The target was thiamine biosynthesis protein ThiS.

Target sequence: MHVELNGERVETDAATLADLLESRGFGGKVVATAVNGDFVPVGLRAGTALKDGDRIEVLAPMQGG

Starting antibody Fv, with heavy (H:) and light (L:) chains each numbered sequentially: VH: QVQLQQSGTELKKPGASVKISCKATGYTFTSRQMEWIKQRPGHGLEWIGEIGLRSGRTNYNENFKGKATFTANTSSNTVYMQLSSLTSEDSAVYYCARMDAKQLYFYWGQGTLVTVSA VL: DIVMTQSQKFMSTSVGDRVSVTCKASQNLEIYLAWYQEKPGQSPKTLIYSTSKRASGVPDRFTGSASGTDFTLTITNVQSEDLAEYFCQQMYDPPITFGGGTKLEIK

Predicted structure:
Amino acid sequence: MHVELNGERVETDAATLADLLESRGFGGKVVATAVNGDFVPVGLRAGTALKDGDRIEVLAPMQGG
Amino acid sequence: QVQLQQSGTELKKPGASVKISCKATGYTFTSRQMEWIKQRPGHGLEWIGEIGLRSGRTNYNENFKGKATFTANTSSNTVYMQLSSLTSEDSAVYYCARMDAKQLYFYWGQGTLVTVSA
Amino acid sequence: DIVMTQSQKFMSTSVGDRVSVTCKASQNLEIYLAWYQEKPGQSPKTLIYSTSKRASGVPDRFTGSASGTDFTLTITNVQSEDLAEYFCQQMYDPPITFGGGTKLEIK
Repeated sequence: MHVELNGERVETDAATLADLLESRGFGGKVVATAVNGDFVPVGLRAGTALKDGDRIEVLAPMQGG
Repeated sequence: QVQLQQSGTELKKPGASVKISCKATGYTFTSRQMEWIKQRPGHGLEWIGEIGLRSGRTNYNENFKGKATFTANTSSNTVYMQLSSLTSEDSAVYYCARMDAKQLYFYWGQGTLVTVSA
Repeated sequence: DIVMTQSQKFMSTSVGDRVSVTCKASQNLEIYLAWYQEKPGQSPKTLIYSTSKRASGVPDRFTGSASGTDFTLTITNVQSEDLAEYFCQQMYDPPITFGGGTKLEIK
């Protein structure tokens, strides 16, 4: 399936948000995640199924200015 | 700067319903879900749930299912929370809050006082 | 549900002092903890997110830290405007939960 990850089109066979993060090298990293604009807490990532065309954001915490 | 403007104080009788609005104004880079939070003296802060402004998705705290209902008007950046079958336990200040576009914290509305008394 | 405990409901301090507000989580939150300030007559304002990051415009006399599941908001050089209630909040797993709050008075 195809998803948009941080604005880039990505082909993946990951079933969940947690699986996608692991496959893309975010495993063990401290990040914030959103699916289709909605924040997904860490505890829900393994239960968040991905669909074709989902828009996924992976955000590192940043000092705003 | 993002600002959340909530509707004004409500005085209601038991059994009535109330609808509170929360409008986002100012600079908005991306839309995130809007959170609703109840603050009652002696009970602290309780998360009621959230609604996605663009997705329309809702997620309710189990303790508020059947009590709270969220709706949104995306063209006006406004969300609503309706509280049904009001009792004195629903007397509280209700906040809307919105997550920052990039960081894990909320901007809070000014609060809406709801008082339920016979 | 993740329980957030602020064991001190009330603290008194003086201008110029150093004070620490504590919060204990019922499980590991990694870094997903925030601190809010609620001044009298005002809505909550974010001070600290991701355990130790200051929100925009927050003075650097506010710092956040953690040891395991014990989280601390430290205020140095306390000012009269720091009169407020301070809450911790976890965002690791729903439902989102808050500590019971700590009211700080300035003598």

All structures and binding effects described here were predicted by computer, not measured.

## Variant 1

Given H:A101I+L:Y32F, the model expected improved binding. In CDR-H3, H:Ala101 had only grazed the target's Leu59, whereas isoleucine reached both Leu59 and Phe39. In CDR-L1, L:Phe32 gave up the tyrosine's hydrogen bond to the target's Val31 backbone, but kept Val42 and added Phe39. Better hydrophobic coverage probably helped, though neither change was tested alone. This became the baseline.

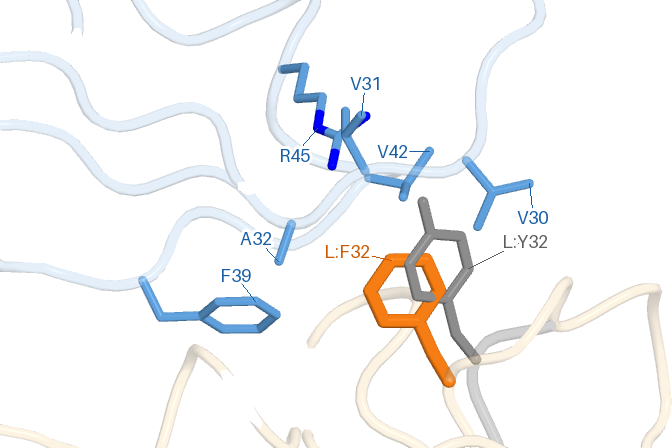
L:Y32F near the target's Val31, Phe39 and Val42, with the old side chain gray, the new one orange and target residues blue. Each close-up shows one of several predicted models, with close polar atoms joined by dashes; the description keeps to bonds found in a majority of the models.

## Variant 2

Making H:G52K+H:K102R lowered predicted binding. H:Lys52 pressed against the target's Asp38, which glycine had hardly reached, and H:Arg102 traded a backbone hydrogen bond with Met62 for contact with Leu59. H:Arg32 lost its salt bridge to Glu57, and H:Gln33 its packing against Asp38 and Phe39, suggesting that the lysine crowded this region. The baseline stayed.

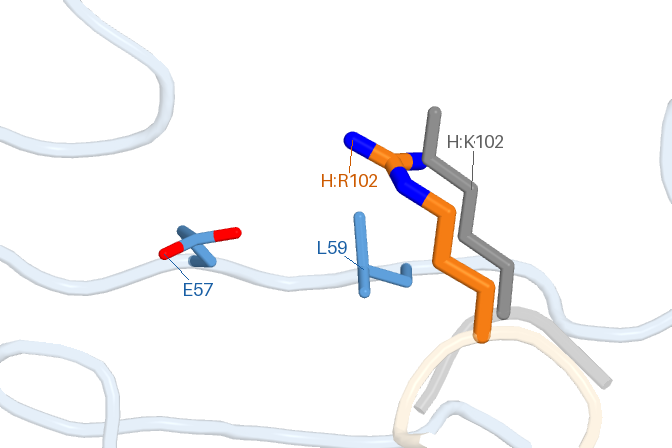
H:K102R beside the target's Glu57 and Leu59.

## Variant 3

Following H:G52N+L:I31K+L:Y49V+L:Y92G, the modelled complex showed severely impaired binding. It could not be placed reliably, so the new contacts were unknown. The changes removed the side chains of L:Ile31, which had touched the target's Val30 and Pro61, and L:Tyr92, which had covered Val42. Those losses may have mattered, but no single cause could be identified.

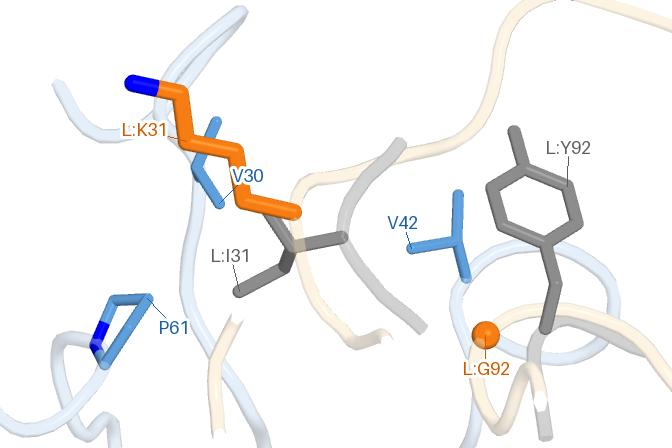
L:Y92G and L:I31K with the target's Val30, Val42 and Pro61.

## Variant 4

Given H:R32K+H:G52W+H:L53F+L:F32L, the model expected greatly diminished binding. It found no trustworthy arrangement of the complex. The changes altered the salt-bridge partner of the target's Glu57, added bulk near Asp38 and removed a ring from Phe39 and Val42. Any of these could have contributed.

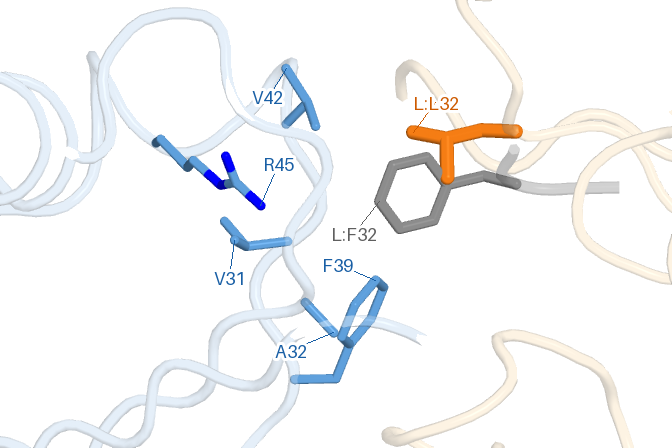
L:F32L near the target's Phe39 and Val42.

## Variant 5

With H:M99I+H:K102R+H:Q103E in CDR-H3, predicted binding went up. H:Ile99 kept the methionine's contact with the target's Phe39, H:Arg102 moved onto Leu59, and H:Glu103 let go of Met62. Nearby, H:Ile101 gained Ala32 and Thr33, so the loop may have settled better against the target's strands. H:K102R had also appeared in variant 2, casting more suspicion on H:G52K there. All three changes entered the baseline.

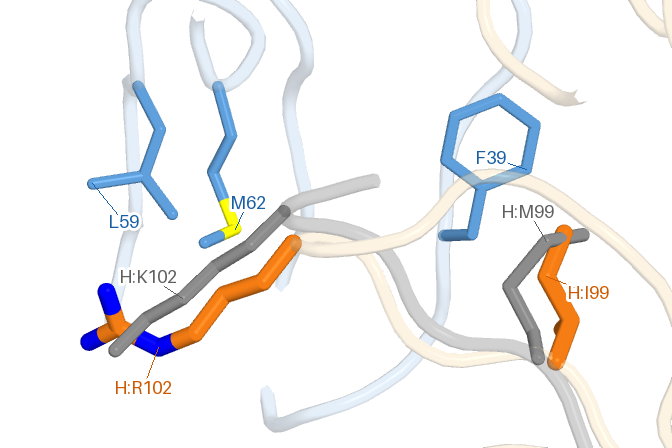
H:K102R and H:M99I with the target's Phe39, Leu59 and Met62.

## Variant 6

Following H:I101L+L:F32M, predicted binding was sharply impaired. H:Leu101 retained the isoleucine's contacts and added the target's Phe39 and Glu57. However, L:Met32 lost Val42 and merely brushed Val31, while L:Asp93 left Gly43. A weaker hold on the target's short helix may have outweighed the added contacts. The baseline stayed.

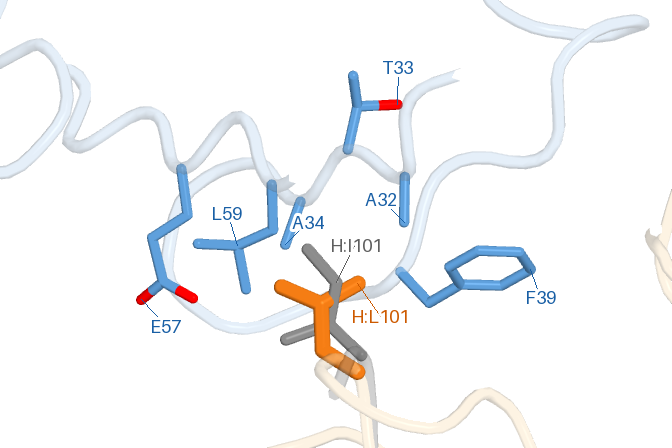
H:I101L among the target's Ala32, Thr33, Ala34, Phe39, Glu57 and Leu59.

## Variant 7

Given H:R102K+L:K53N, the model expected essentially unaltered binding. H:Lys102 had a looser hold on the target's Leu59 than arginine. In CDR-L2, L:Asn53 replaced a glancing contact with hydrogen bonds to the Met62 and Gly64 backbone, and touched Gln63. Either the effects cancelled or bonds to this probably flexible tail were worth little. Neither change was kept.

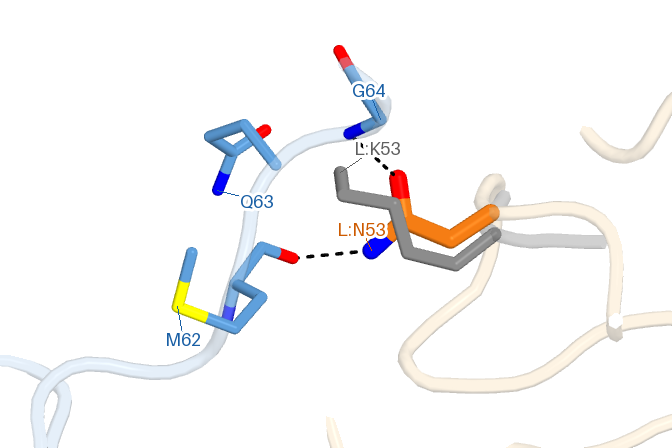
L:K53N beside the target's Met62, Gln63 and Gly64.

## Variant 8

Making H:R57G+L:F32L sent predicted binding far down. No dependable complex emerged. H:Arg57 in CDR-H2 had formed a salt bridge with the target's Asp38, and L:Phe32 had rested against Val42. This was another large drop involving removal of that ring, though again in company with another change.

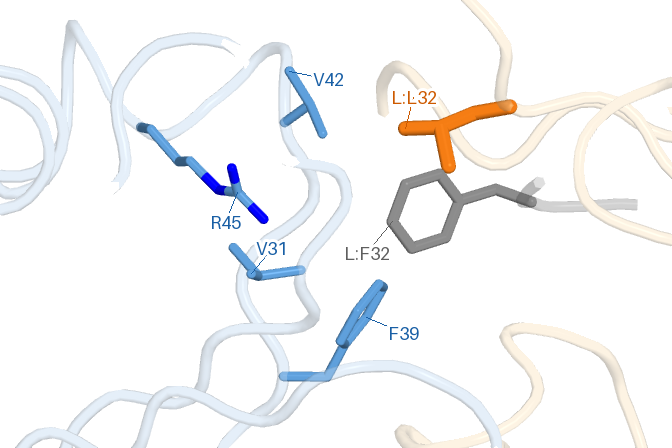
L:F32L with the target's Val31, Phe39, Val42 and Arg45.

## Variant 9

Following H:R57N+H:R102K+L:T51A+L:K53N, the modelled complex showed roughly unchanged binding. H:Lys102 and L:Asn53 behaved much as in variant 7, and L:Ala51, like the threonine, stayed clear of the target. H:Asn57 gave up the salt bridge to Asp38 at no evident cost. That bridge therefore seemed dispensable, pointing toward L:F32L in variant 8, although glycine might have disturbed CDR-H2. The baseline stayed.

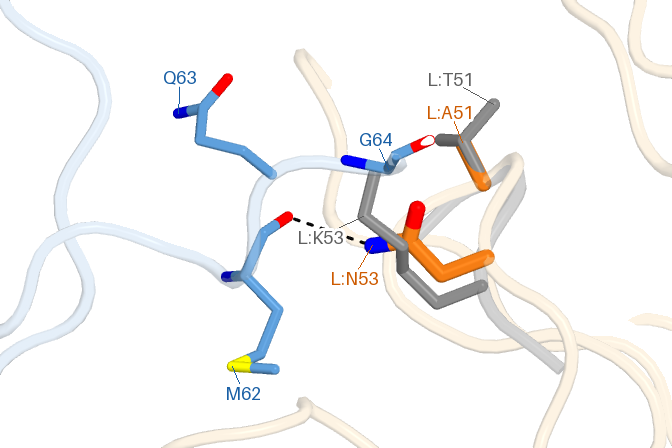
L:K53N and L:T51A, shown with the target's Met62, Gln63 and Gly64.

## Variant 10

Given H:R57E alone, the model expected diminished binding. The salt bridge to the target's Asp38 gave way to neighbouring negative charges. H:Ser55 lost its hydrogen bond to Asp38 and H:Arg32 its bridge to Glu57, and new bonds to the Gly37 and Phe39 backbone did not compensate. Since neutral asparagine had been tolerated, repulsion was the likely problem. The arginine stayed.

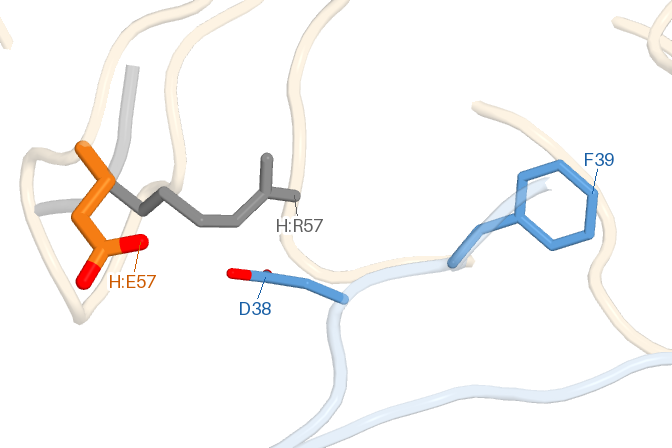
H:R57E beside the target's Asp38 and Phe39.

## Variant 11

With H:S31Q+L:K53F+L:Y92E, predicted binding went down. H:Gln31 remained marginal near the target's Gly37, while L:Phe53 gained contact with Met62 and Gln63. L:Glu92 kept the tyrosine's backbone hydrogen bonds to Val42 and Gly43 and still touched Val42. The contacts did not explain the drop, though a carboxylate may suit valine less well than a ring does. Nothing was carried forward.

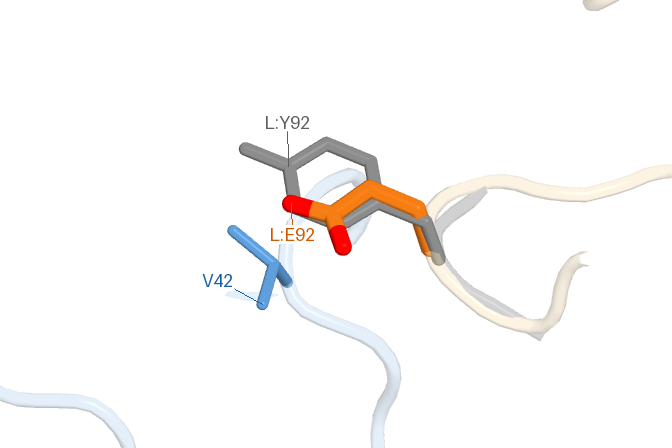
L:Y92E next to the target's Val42.

## Variant 12

Following H:G52P+H:I101M+L:F32L, predicted binding was heavily impaired. The model could not settle on a complex. Proline may have strained CDR-H2, and methionine replaced a branched side chain that had lain along the target's Ala32 to Ala34 and Leu59. Loss of the L:Phe32 ring was again a suspect.

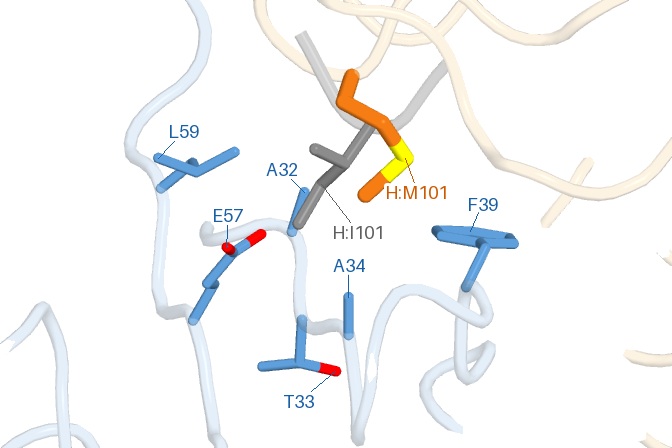
H:I101M with the target's Ala32, Thr33, Ala34 and Leu59.

## Variant 13

Given L:I96F alone, the model expected improved binding. In CDR-L3, isoleucine had made no lasting contact, but phenylalanine reached the target's Phe39 and Pro41. Aromatic rings pack well against both phenylalanine and proline, and this one probably filled a gap. The gain came despite H:Arg32 losing its salt bridge to Glu57. This became the baseline.

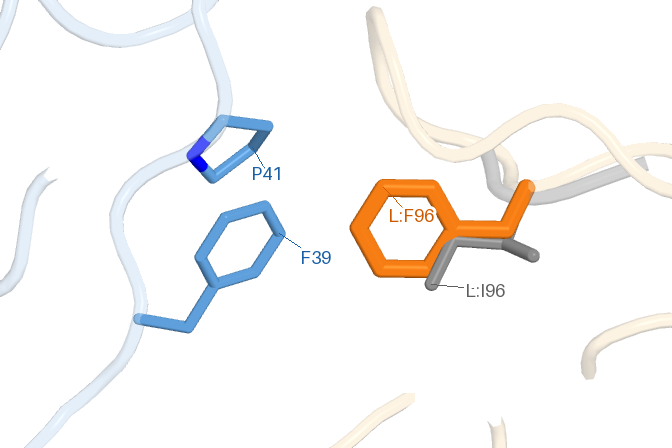
L:I96F beside the target's Phe39 and Pro41.

## Variant 14

Making H:R32K+H:G52L+H:I101L+L:F96S cut predicted binding steeply. H:Lys32 gained a backbone hydrogen bond with the target's Gly37, and H:Leu52 met Asp38. But H:Leu101 kept only Ala34 of the isoleucine's partners while adding Phe39, and L:Ser96 reached neither Phe39 nor Pro41. Given variant 13, losing that ring probably explained part of the drop. The baseline stayed.

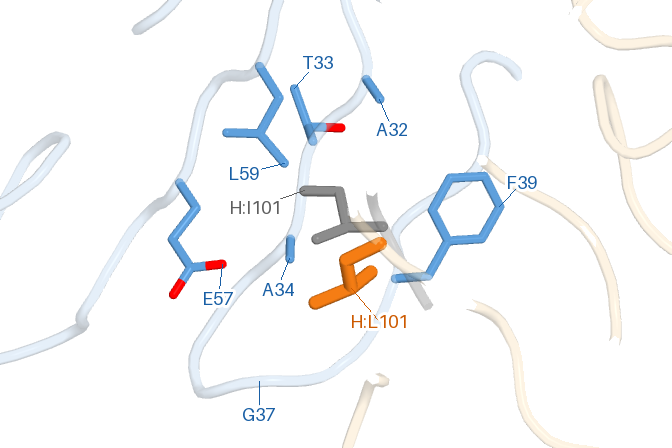
H:I101L with the target's Ala32, Ala34, Phe39 and Leu59.

## Variant 15

Following L:Y92I alone, the modelled complex showed impaired binding. Isoleucine preserved the backbone hydrogen bonds to the target's Val42 and Gly43 and the side-chain contact with Val42, while H:Ile101 lost touch with Glu57. These contacts offered little explanation. The broad tyrosine ring may cover Val42 better or support the loop's shape, and it was retained.

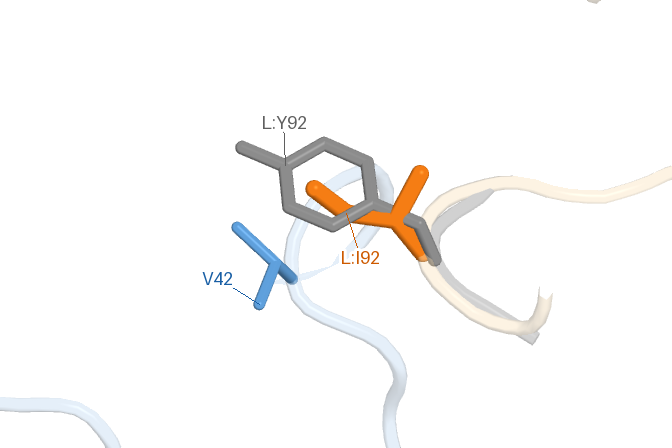
L:Y92I next to the target's Val42.

## Variant 16

Given H:L53I+H:D100K+L:A55Q+L:P94L, the model expected improved binding. Only L:Leu94 touched the target, meeting Pro41 and Leu44 as proline had. Elsewhere, H:Arg32 regained its bridge to Glu57 and H:Arg102 reached Met62, although H:Ile101 and H:Leu104 shed some contacts and H:Arg54 approached the like-charged Arg55. The benefit may have been indirect and could not be assigned to one change. All four entered the baseline.

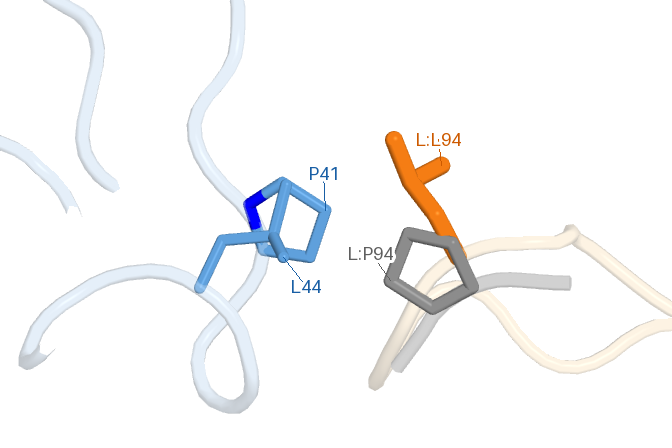
L:P94L beside the target's Pro41 and Leu44.

## Variant 17

With H:R102L+L:L94A, predicted binding stayed about level. H:Leu102 kept the target's Leu59 but lost Met62, as did H:Glu103 and L:Tyr49. L:Ala94 kept Leu44 but lost Pro41. Both positions seemed tolerant of smaller nonpolar side chains. Neither change was kept.

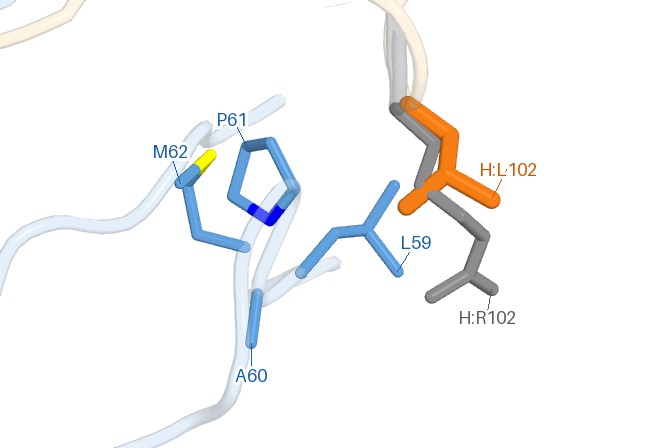
H:R102L near the target's Leu59, Pro61 and Met62.

## What the predictions favored

The best design was variant 16, which combined its own changes with those of variants 1, 5 and 13 and was predicted to bind far better than the starting antibody.

Final sequence: VH: QVQLQQSGTELKKPGASVKISCKATGYTFTSRQMEWIKQRPGHGLEWIGEIGIRSGRTNYNENFKGKATFTANTSSNTVYMQLSSLTSEDSAVYYCARIKIRELYFYWGQGTLVTVSA VL: DIVMTQSQKFMSTSVGDRVSVTCKASQNLEIFLAWYQEKPGQSPKTLIYSTSKRQSGVPDRFTGSASGTDFTLTITNVQSEDLAEYFCQQMYDLPFTFGGGTKLEIK

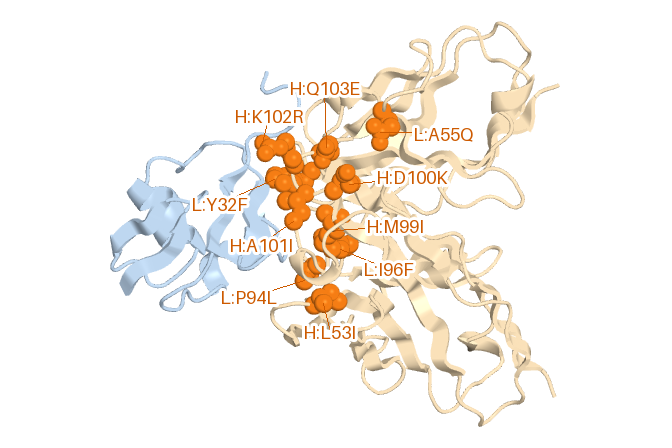
The whole final complex, with the target pale blue, the binder pale orange and side chains that differ from the start as orange spheres.

The predictions favored a hydrophobic enclosure around the target's Phe39, built from H:Ile99, H:Ile101, H:Leu104, L:Phe32, L:Met91 and L:Phe96, with H:Gln33 hydrogen-bonded to its backbone. Single changes gave the clearest evidence, favoring aromatic rings at L:Phe96, against Phe39 and Pro41, and at L:Tyr92, against Val42. Every variant that replaced L:Phe32 or H:Ile101 fared much worse, although those replacements always came together with other changes.

Around the target's Asp38, the predictions favored keeping H:Gly52, since every variant with a larger residue there lost ground, again alongside other changes. H:Arg57 could give way to neutral asparagine, but not to an acid. H:Leu94 was not a requirement on the heavy chain; the tolerant positions were H:Arg102 and L:Leu94, and extra contacts with the tail from Met62 to Gly64 brought no clear gain. Overall, the model favored keeping the aromatic rings and filling nonpolar gaps near Phe39, while avoiding bulk or negative charge beside Asp38.